Interviewer: The target is a transglycosylase SLT domain-containing protein from Pseudomonadota.

Target sequence: MIAAYEFALPVDVMLAVAEQEGGAIGQWKKNRNGTYDIGVMQFNTQYLKELSRFGVSAADVSGPGCYPYRLAAWRIRRHISLDDGDVWERIANYHSRTPALNMKYRVAIMSRSAKWAQRLIGMGIF

Starting minibinder sequence: MKKIIRYLRIQYLKWIILAKKDALESLSRVLADGKYSDEDKAEMVKAVTALTKSYTELYKEIAKKL

The predicted pose of the binder on its target:
Amino acid sequence: MIAAYEFALPVDVMLAVAEQEGGAIGQWKKNRNGTYDIGVMQFNTQYLKELSRFGVSAADVSGPGCYPYRLAAWRIRRHISLDDGDVWERIANYHSRTPALNMKYRVAIMSRSAKWAQRLIGMGIF
Amino acid sequence: MKKIIRYLRIQYLKWIILAKKDALESLSRVLADGKYSDEDKAEMVKAVTALTKSYTELYKEIAKKL
């Protein structure tokens, strides 16, 4: 069940995306359209409806542990595999396909990942 | 076994450093385009600075393991 795609993204990129999303365990953030963004990776309830036939639930992404991060990594890798553009554009499609929003997210993720890499070096992780 | 672990760490670091190099190349093309606001360009320059520093530090980490 630890899928190969868990290792498809550098750890600093994954931490950058999680930091940018700013979610918390058990968090339900209401959107204007009546949907909710859930958990540490802020999965939208409309998206989870599409995934429910594969057994993915709000509880799965709301909780502690690795599952919300594994699902987010899988989704980002689908963007990397299926979308057009450079790889950083495709990663940022996790947030938005709108060019201006994609660019801002992409720049933020690049910056956050660089800083995470520096922190991880300082912690002796590598 | 120790040599195998070191080899895998070097390969993983190479993967991380390639991502930083690719990001720098991507931003280089965007900045050369010239159509973004001064505020957006300032954020891109900050990202270039952070990416360059992390690239250099990651390269030093690889050298330590050789």
């Amino acid at each position: 069940m630890i899928a190969a795609y868990e290792f498809a993204l550098p750890v600093d990129v994954m931490l950058a995306v999680a930091e940018q999303e700013g979610g918390a365990i058990g968090q339900w953030k209401k959107n204007r359209n009546g949907t909710y963004d859930i958990g540490v990776m802020q999965f939208n309830t409309q998206y989870l409806k599409e995934l429910s036939r594969f057994g993915v639930s709000a509880a799965d992404v709301s909780g502690p542990g690795c599952y919300p991060y594994r699902l987010a990594a899988w989704r980002i890798r689908r963007h990397i595999s299926l979308d057009d553009g450079d790889v950083w554009e495709r990663i940022a499609n996790y947030h938005s396909r709108t060019p201006a929003l994609n660019m801002k997210y992409r720049v933020a993720i690049m910056s956050r990942s660089a800083k995470w890499a520096q922190r991880l070096i300082g912690m002796g992780i590598f | 076994m120790k040599k195998i672990i070191r080899y895998l760490r070097i390969q993983y670091l190479k993967w991380i450093i390639l991502a930083k190099k690719d990001a720098l190349e991507s931003l280089s093309r965007v900045l050369a385009d010239g159509k973004y606001s001064d505020e957006d360009k300032a954020e891109m320059v900050k990202a270039v600075t952070a990416l360059t520093k992390s690239y250099t530090e990651l390269y030093k980490e690889i050298a330590k393991k050789l």

Designer: All structures and binding effects here are computed, not measured.

Interviewer: What would you expect from changing the binder's tryptophan 15 to phenylalanine?

Designer: Expect stronger binding, probably. On the first helix, Trp15 lies against target Ala8, Leu9 and Pro10, whereas Phe15 meets Pro10 and Val13. The pose shifts, and binder Tyr12 trades its hydrogen bond to the target's Val11 backbone for one to Asp12. That reseating may matter more than the ring itself. This variant becomes the current lead.

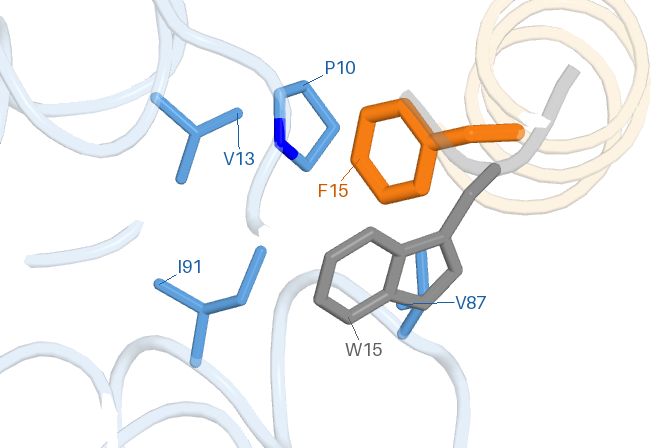
Tryptophan 15 to phenylalanine, with the old binder overlaid on the new pose: old side chain gray, new orange, and target Pro10, Val13, Val87 and Ile91 blue. Dashes in these pictures mark polar contacts in a single prediction; the text follows the consensus of the predictions, so the two can differ.

Interviewer: Tighter or looser after tyrosine 55 to threonine?

Designer: Looser, by prediction. From the second helix, Tyr55 hydrogen-bonds to target Asp12 and rests against Trp88 and Ala117. Threonine seems too short to reach them, and neighboring binder Ser54 also loses its hydrogen bonds to the target.

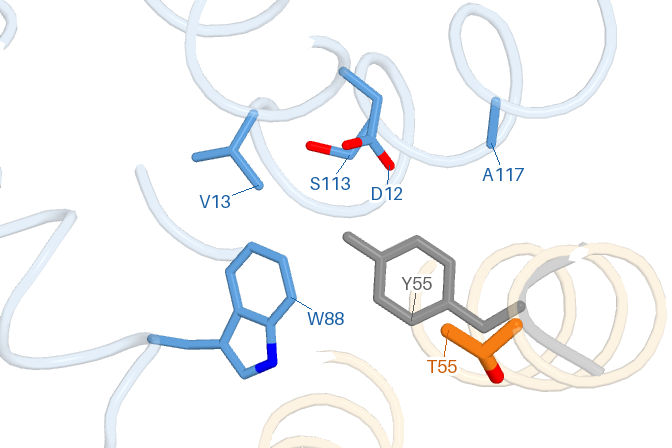
Tyrosine 55 to threonine, near target Asp12, Trp88 and Ala117.

Interviewer: What's lysine 41 to arginine likely to do to binding?

Designer: Likely nothing. Neither side chain makes lasting contact with the target from this spot on the second helix. A salt bridge appears between binder Glu43 and target Lys104, but the lead stands.

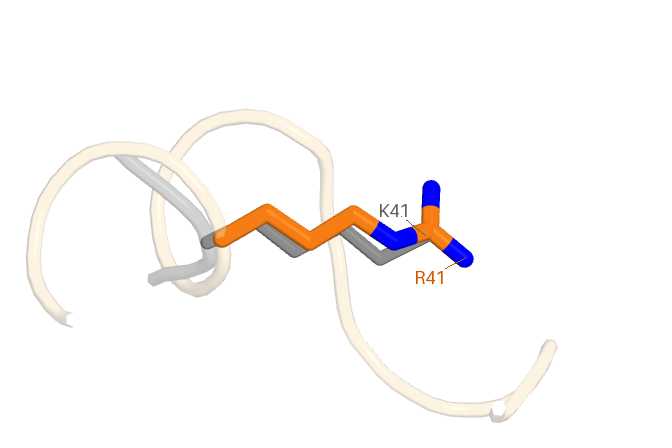
Lysine 41 to arginine, with no target residue close enough to show.

Interviewer: What would you expect from lysine 65 to histidine?

Designer: Expect roughly unchanged binding. Near the binder's end, both side chains lean on target Phe126, and the hydrogen bond simply moves from the target's Gly124 backbone to that of Phe126. It looks like an even trade, so Lys65 stays.

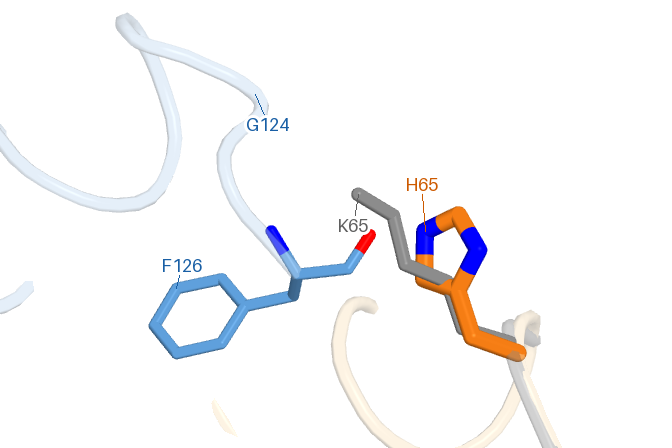
Lysine 65 to histidine, beside target Gly124 and Phe126.

Interviewer: Tighter or looser after phenylalanine 15 to glutamate together with valine 48 to isoleucine?

Designer: Much looser, in the model. Glu15 gives up the ring's contacts with target Pro10 and Val13, Ile48 loses valine's contact with target Met110, and the pose shifts. A charge plausibly suits that nonpolar patch poorly, but either edit could be responsible.

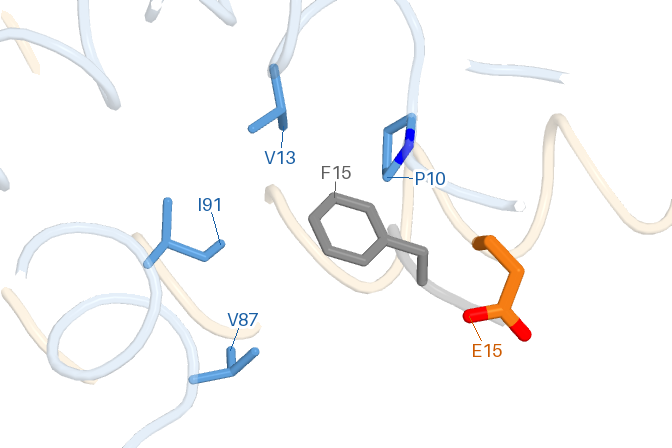
Phenylalanine 15 to glutamate, near target Pro10 and Val13.

Interviewer: What are alanine 19 to valine and tyrosine 55 to histidine likely to do?

Designer: Likely diminish binding. Val19, on the first helix, keeps alanine's packing and backbone hydrogen bond with target Trp88. His55 still bonds to target Asp12, but touches Ser113 instead of Trp88 and Ala117, and binder Ser54 again loses its hydrogen bonds. Tyrosine's larger ring may matter, though valine could share the blame.

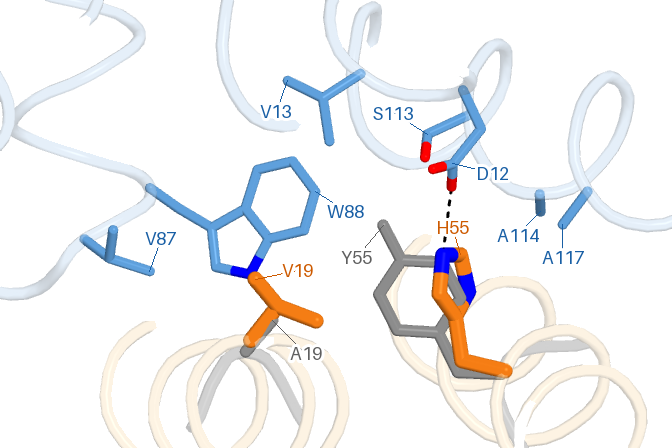
Tyrosine 55 to histidine and alanine 19 to valine, around target Asp12, Trp88 and Ser113.

Interviewer: What would you expect from glutamate 61 to asparagine?

Designer: Expect about the same binding. Both rest against target Ile121 late in the second helix, and binder Glu57 now joins in. That nonpolar contact apparently needs no negative charge. The lead keeps Glu61.

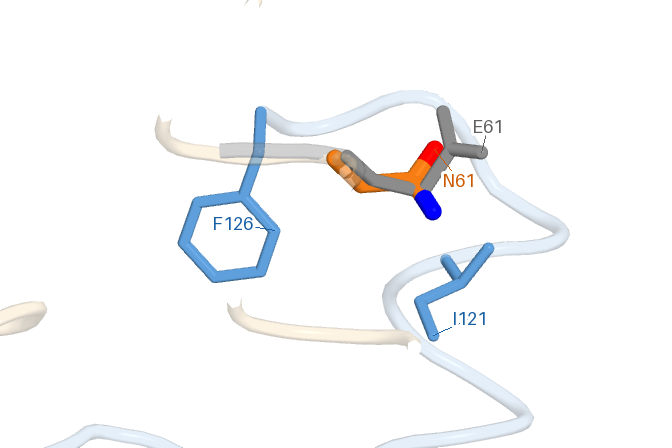
Glutamate 61 to asparagine, near target Ile121 and Phe126.

Interviewer: Tighter or looser after tyrosine 12 to asparagine plus alanine 23 to valine?

Designer: Neither, really, as predicted. Asn12 only grazes target Pro10, giving up tyrosine's contact with Phe126 and hydrogen bond to Asp12. Further along the first helix, Val23 settles against target Trp88 and Met110, which alanine only brushes. A loss and a gain may cancel, and neither edit is kept.

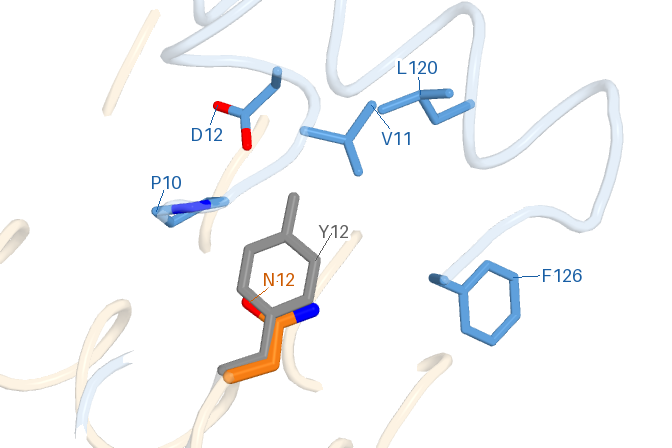
Tyrosine 12 to asparagine, near target Pro10, Asp12 and Phe126.

Interviewer: What are phenylalanine 15 to tyrosine and leucine 51 to arginine likely to do?

Designer: Likely weaken binding. Tyr15 keeps target Pro10 but loses Val13. Arg51, midway along the second helix, retains leucine's contacts with target Trp88 and Met110, adding a salt bridge to Asp12 and a hydrogen bond to Ser113. However, binder Tyr55 loses its bond to Asp12, and Ser54 lets go of target Gln118. Arginine may be displacing useful interactions, though its effect isn't isolated.

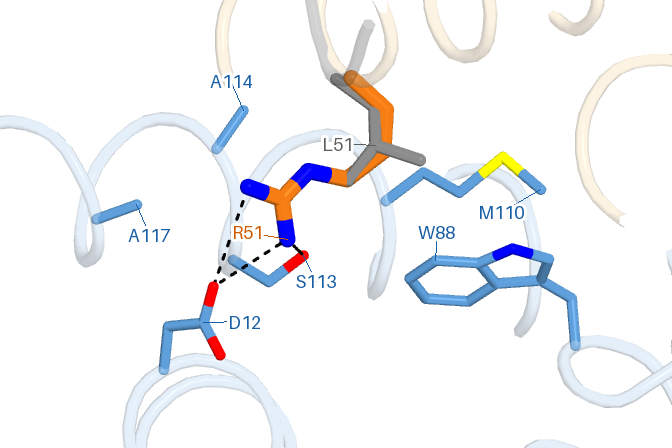
Leucine 51 to arginine, among target Asp12, Trp88, Met110 and Ser113.

Interviewer: What would you expect from alanine 19 to valine with leucine 58 to phenylalanine?

Designer: Expect weaker binding, likely. Val19 preserves alanine's contacts, and Phe58, on the second helix, adds target Leu120 to leucine's partners Ala117, Ile121 and Phe126. Yet binder Tyr55 comes off target Trp88. Extra bulk at either position might disturb the fit.

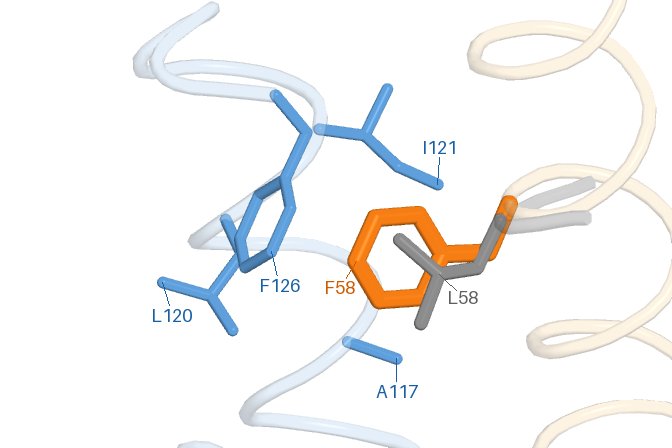
Leucine 58 to phenylalanine, among target Ala117, Leu120, Ile121 and Phe126.

Interviewer: Tighter or looser after alanine 19 to valine with alanine 50 to arginine?

Designer: Far looser, the prediction says. Val19 still touches target Trp88, but the backbone hydrogen bond is gone, and binder Tyr55 loses Trp88 too. On the second helix, Ala50 skims target Ala114, and Arg50 merely skims that residue, Ser111 and Lys115. Crowding by valine is a recurring suspect, although it never appears alone.

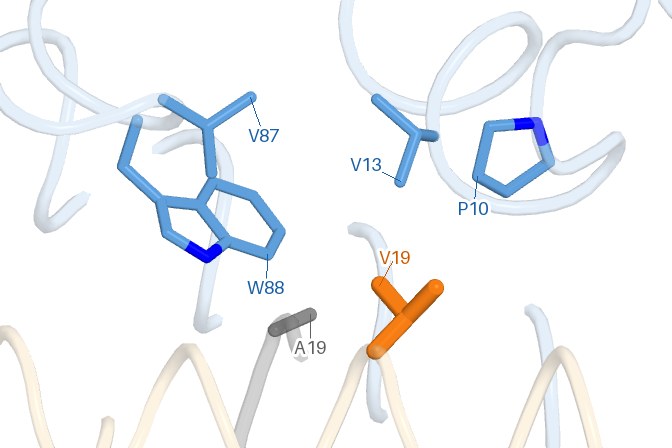
Alanine 19 to valine, near target Val87 and Trp88.

Interviewer: What are arginine 9 to glutamine and glutamate 61 to lysine likely to do?

Designer: Likely nothing much. Early in the first helix, Gln9 drops arginine's hydrogen bond to the target's Phe126 backbone. Lys61 rests on target Ile121 just as glutamate does, again suggesting that charge matters little there. The lead is unchanged.

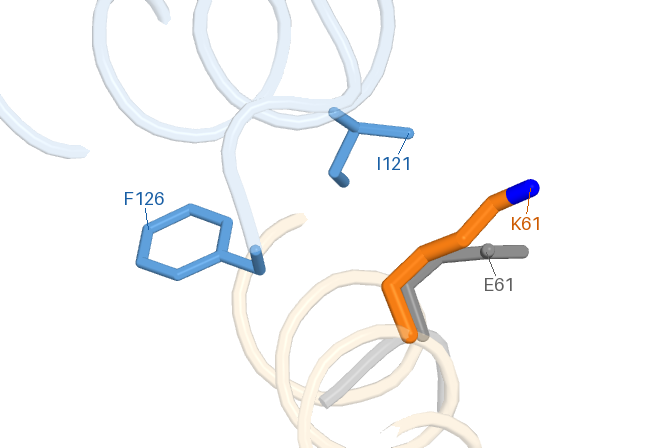
Glutamate 61 to lysine, near target Ile121 and Phe126.

Interviewer: What would you expect from leucine 8 to phenylalanine and glutamate 25 to isoleucine?

Designer: Expect stronger binding, probably, though these first-helix residues' contacts don't explain it. Phe8 touches target Tyr5 less than leucine does, and neither residue at 25 has a steady partner. Binder Glu43 gains a salt bridge with target Lys104, while binder Arg29 loses one with target Asp86. Both edits pass into the current lead.

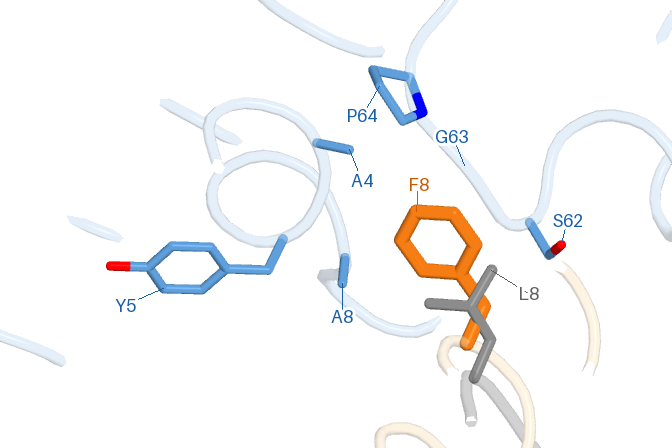
Leucine 8 to phenylalanine, near target Ala4, Tyr5 and Ala8.

Interviewer: Tighter or looser after phenylalanine 15 to tryptophan plus leucine 24 to glutamine?

Designer: Tighter, by prediction. Trp15 keeps target Pro10 and Val13 and extends to Val87 and Trp88, a different seat from the starting tryptophan's. Neither residue at 24, on the first helix, holds on to the target. The larger ring is a plausible cause, suggesting that the best size depends on the pose, but the edits come together. This variant is now the current lead.

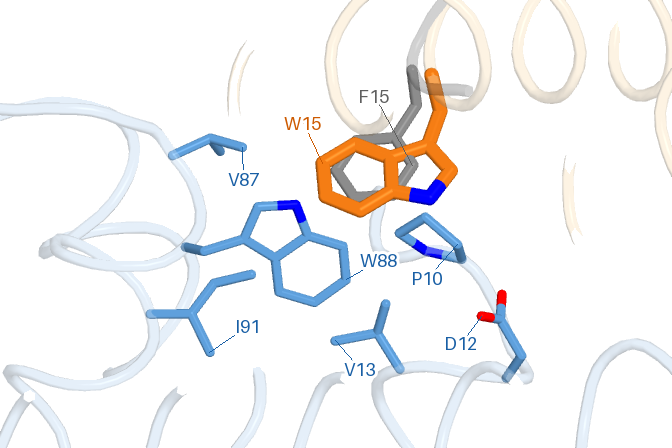
Phenylalanine 15 to tryptophan, among target Pro10, Val13, Val87 and Trp88.

Interviewer: What are alanine 19 to isoleucine and aspartate 22 to glutamine likely to do?

Designer: Likely diminish binding sharply. Ile19 keeps alanine's contacts with target Trp88, but binder Trp15 loses both Val87 and Trp88. One helical turn on, Gln22 removes aspartate's like-charge encounter with target Asp86, and also its salt bridge with Arg90. Crowding, the lost bridge or both could explain it.

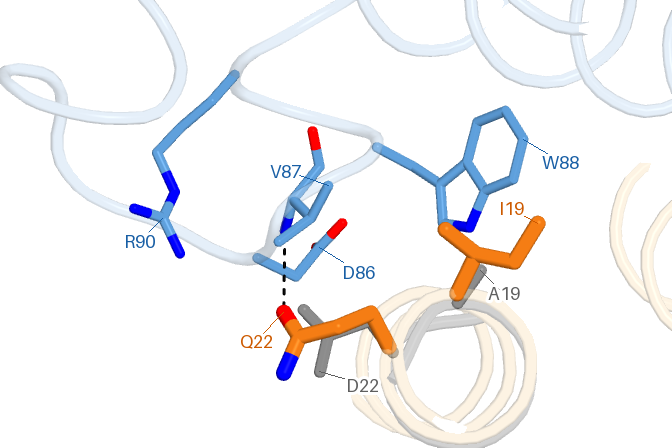
Aspartate 22 to glutamine and alanine 19 to isoleucine, beside target Asp86, Val87, Trp88 and Arg90.

Interviewer: What would you expect from isoleucine 25 to tyrosine with alanine 47 to glutamate?

Designer: Expect weaker binding, likely. Either residue at 25 only brushes target Asp86. Glu47, on the second helix, keeps alanine's contact with target Val107 and adds a hydrogen bond to Ser111. But binder Asp22 and Glu43 lose their salt bridges to target Arg90 and Lys104, which may outweigh the new bond.

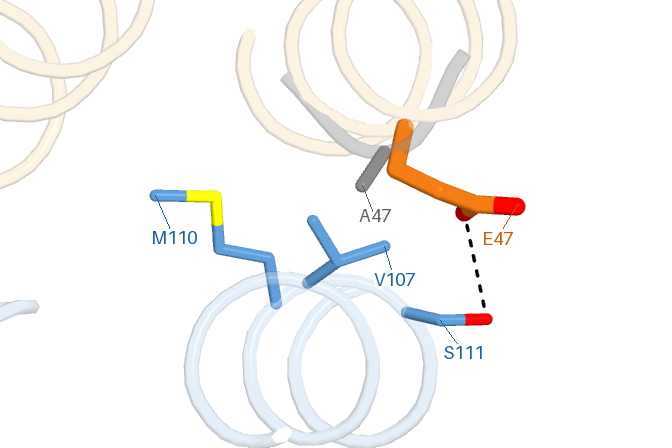
Alanine 47 to glutamate, near target Val107, Met110 and Ser111.

Interviewer: Tighter or looser after isoleucine 5 to leucine and arginine 29 to lysine?

Designer: Neither, really, in the model. Position 5 has no steady target partner either way. Lys29, late in the first helix, forms salt bridges with target Asp86 and Glu89, which arginine only grazes, while binder Tyr55 slips off target Trp88. Those changes may offset each other, and the lead stands.

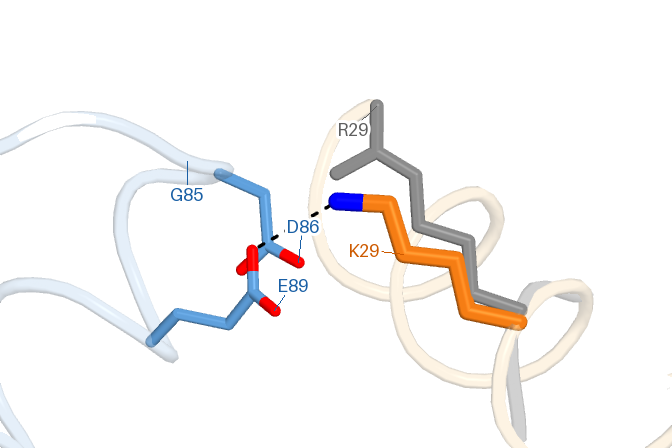
Arginine 29 to lysine, near target Gly85, Asp86 and Glu89.

Interviewer: Which design comes out best overall?

Designer: The current lead, which carries leucine 8 to phenylalanine, leucine 24 to glutamine and glutamate 25 to isoleucine, with tryptophan back at 15. It is predicted to bind far better than the start, with a confidently modelled interface. None of those changed side chains contacts the target steadily, so the benefit may be indirect.

Final sequence: MKKIIRYFRIQYLKWIILAKKDAQISLSRVLADGKYSDEDKAEMVKAVTALTKSYTELYKEIAKKL

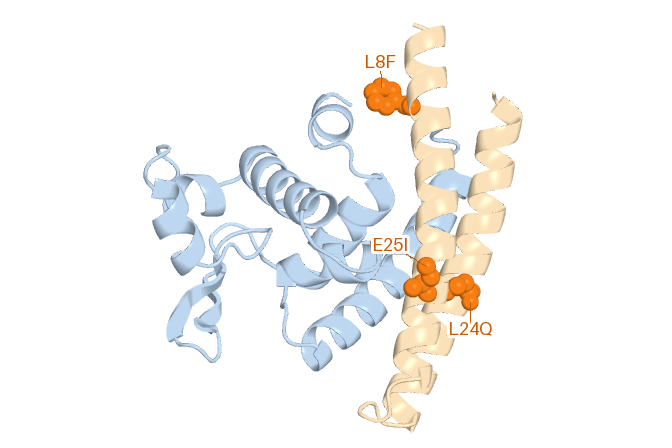
The final complex, target pale blue and binder pale orange, with side chains that differ from the start as orange spheres.

Interviewer: So what does this target want from a binder?

Designer: The predictions favor two helices closely fitted around target Trp88. On the first, they favor a nonpolar aromatic ring at 15 against target Pro10 and Val13, a small alanine at 19 beside Trp88, and aspartate at 22 paired with Arg90.

On the second, the clearest preference is Tyr55, whose hydroxyl can reach target Asp12 while its ring meets Trp88 and Ala117. Around it, the best design uses nonpolar Met44, Ala47, Val48 and Leu51 to cover target Val107 and Met110, Ser54 to hydrogen-bond with Ala114 and Gln118, and Leu58 against Ile121 and Phe126. Binder positions 41, 61 and 65 tolerate the polar alternatives tried.

The predictions argue against shrinking Tyr55 and, less certainly because those edits come in pairs, against enlarging Ala19, removing the charge at 22, or putting charges at 15, 47, 50 or 51. They favor preserving the fit around target Trp88 and Asp12 over adding contacts that disturb it.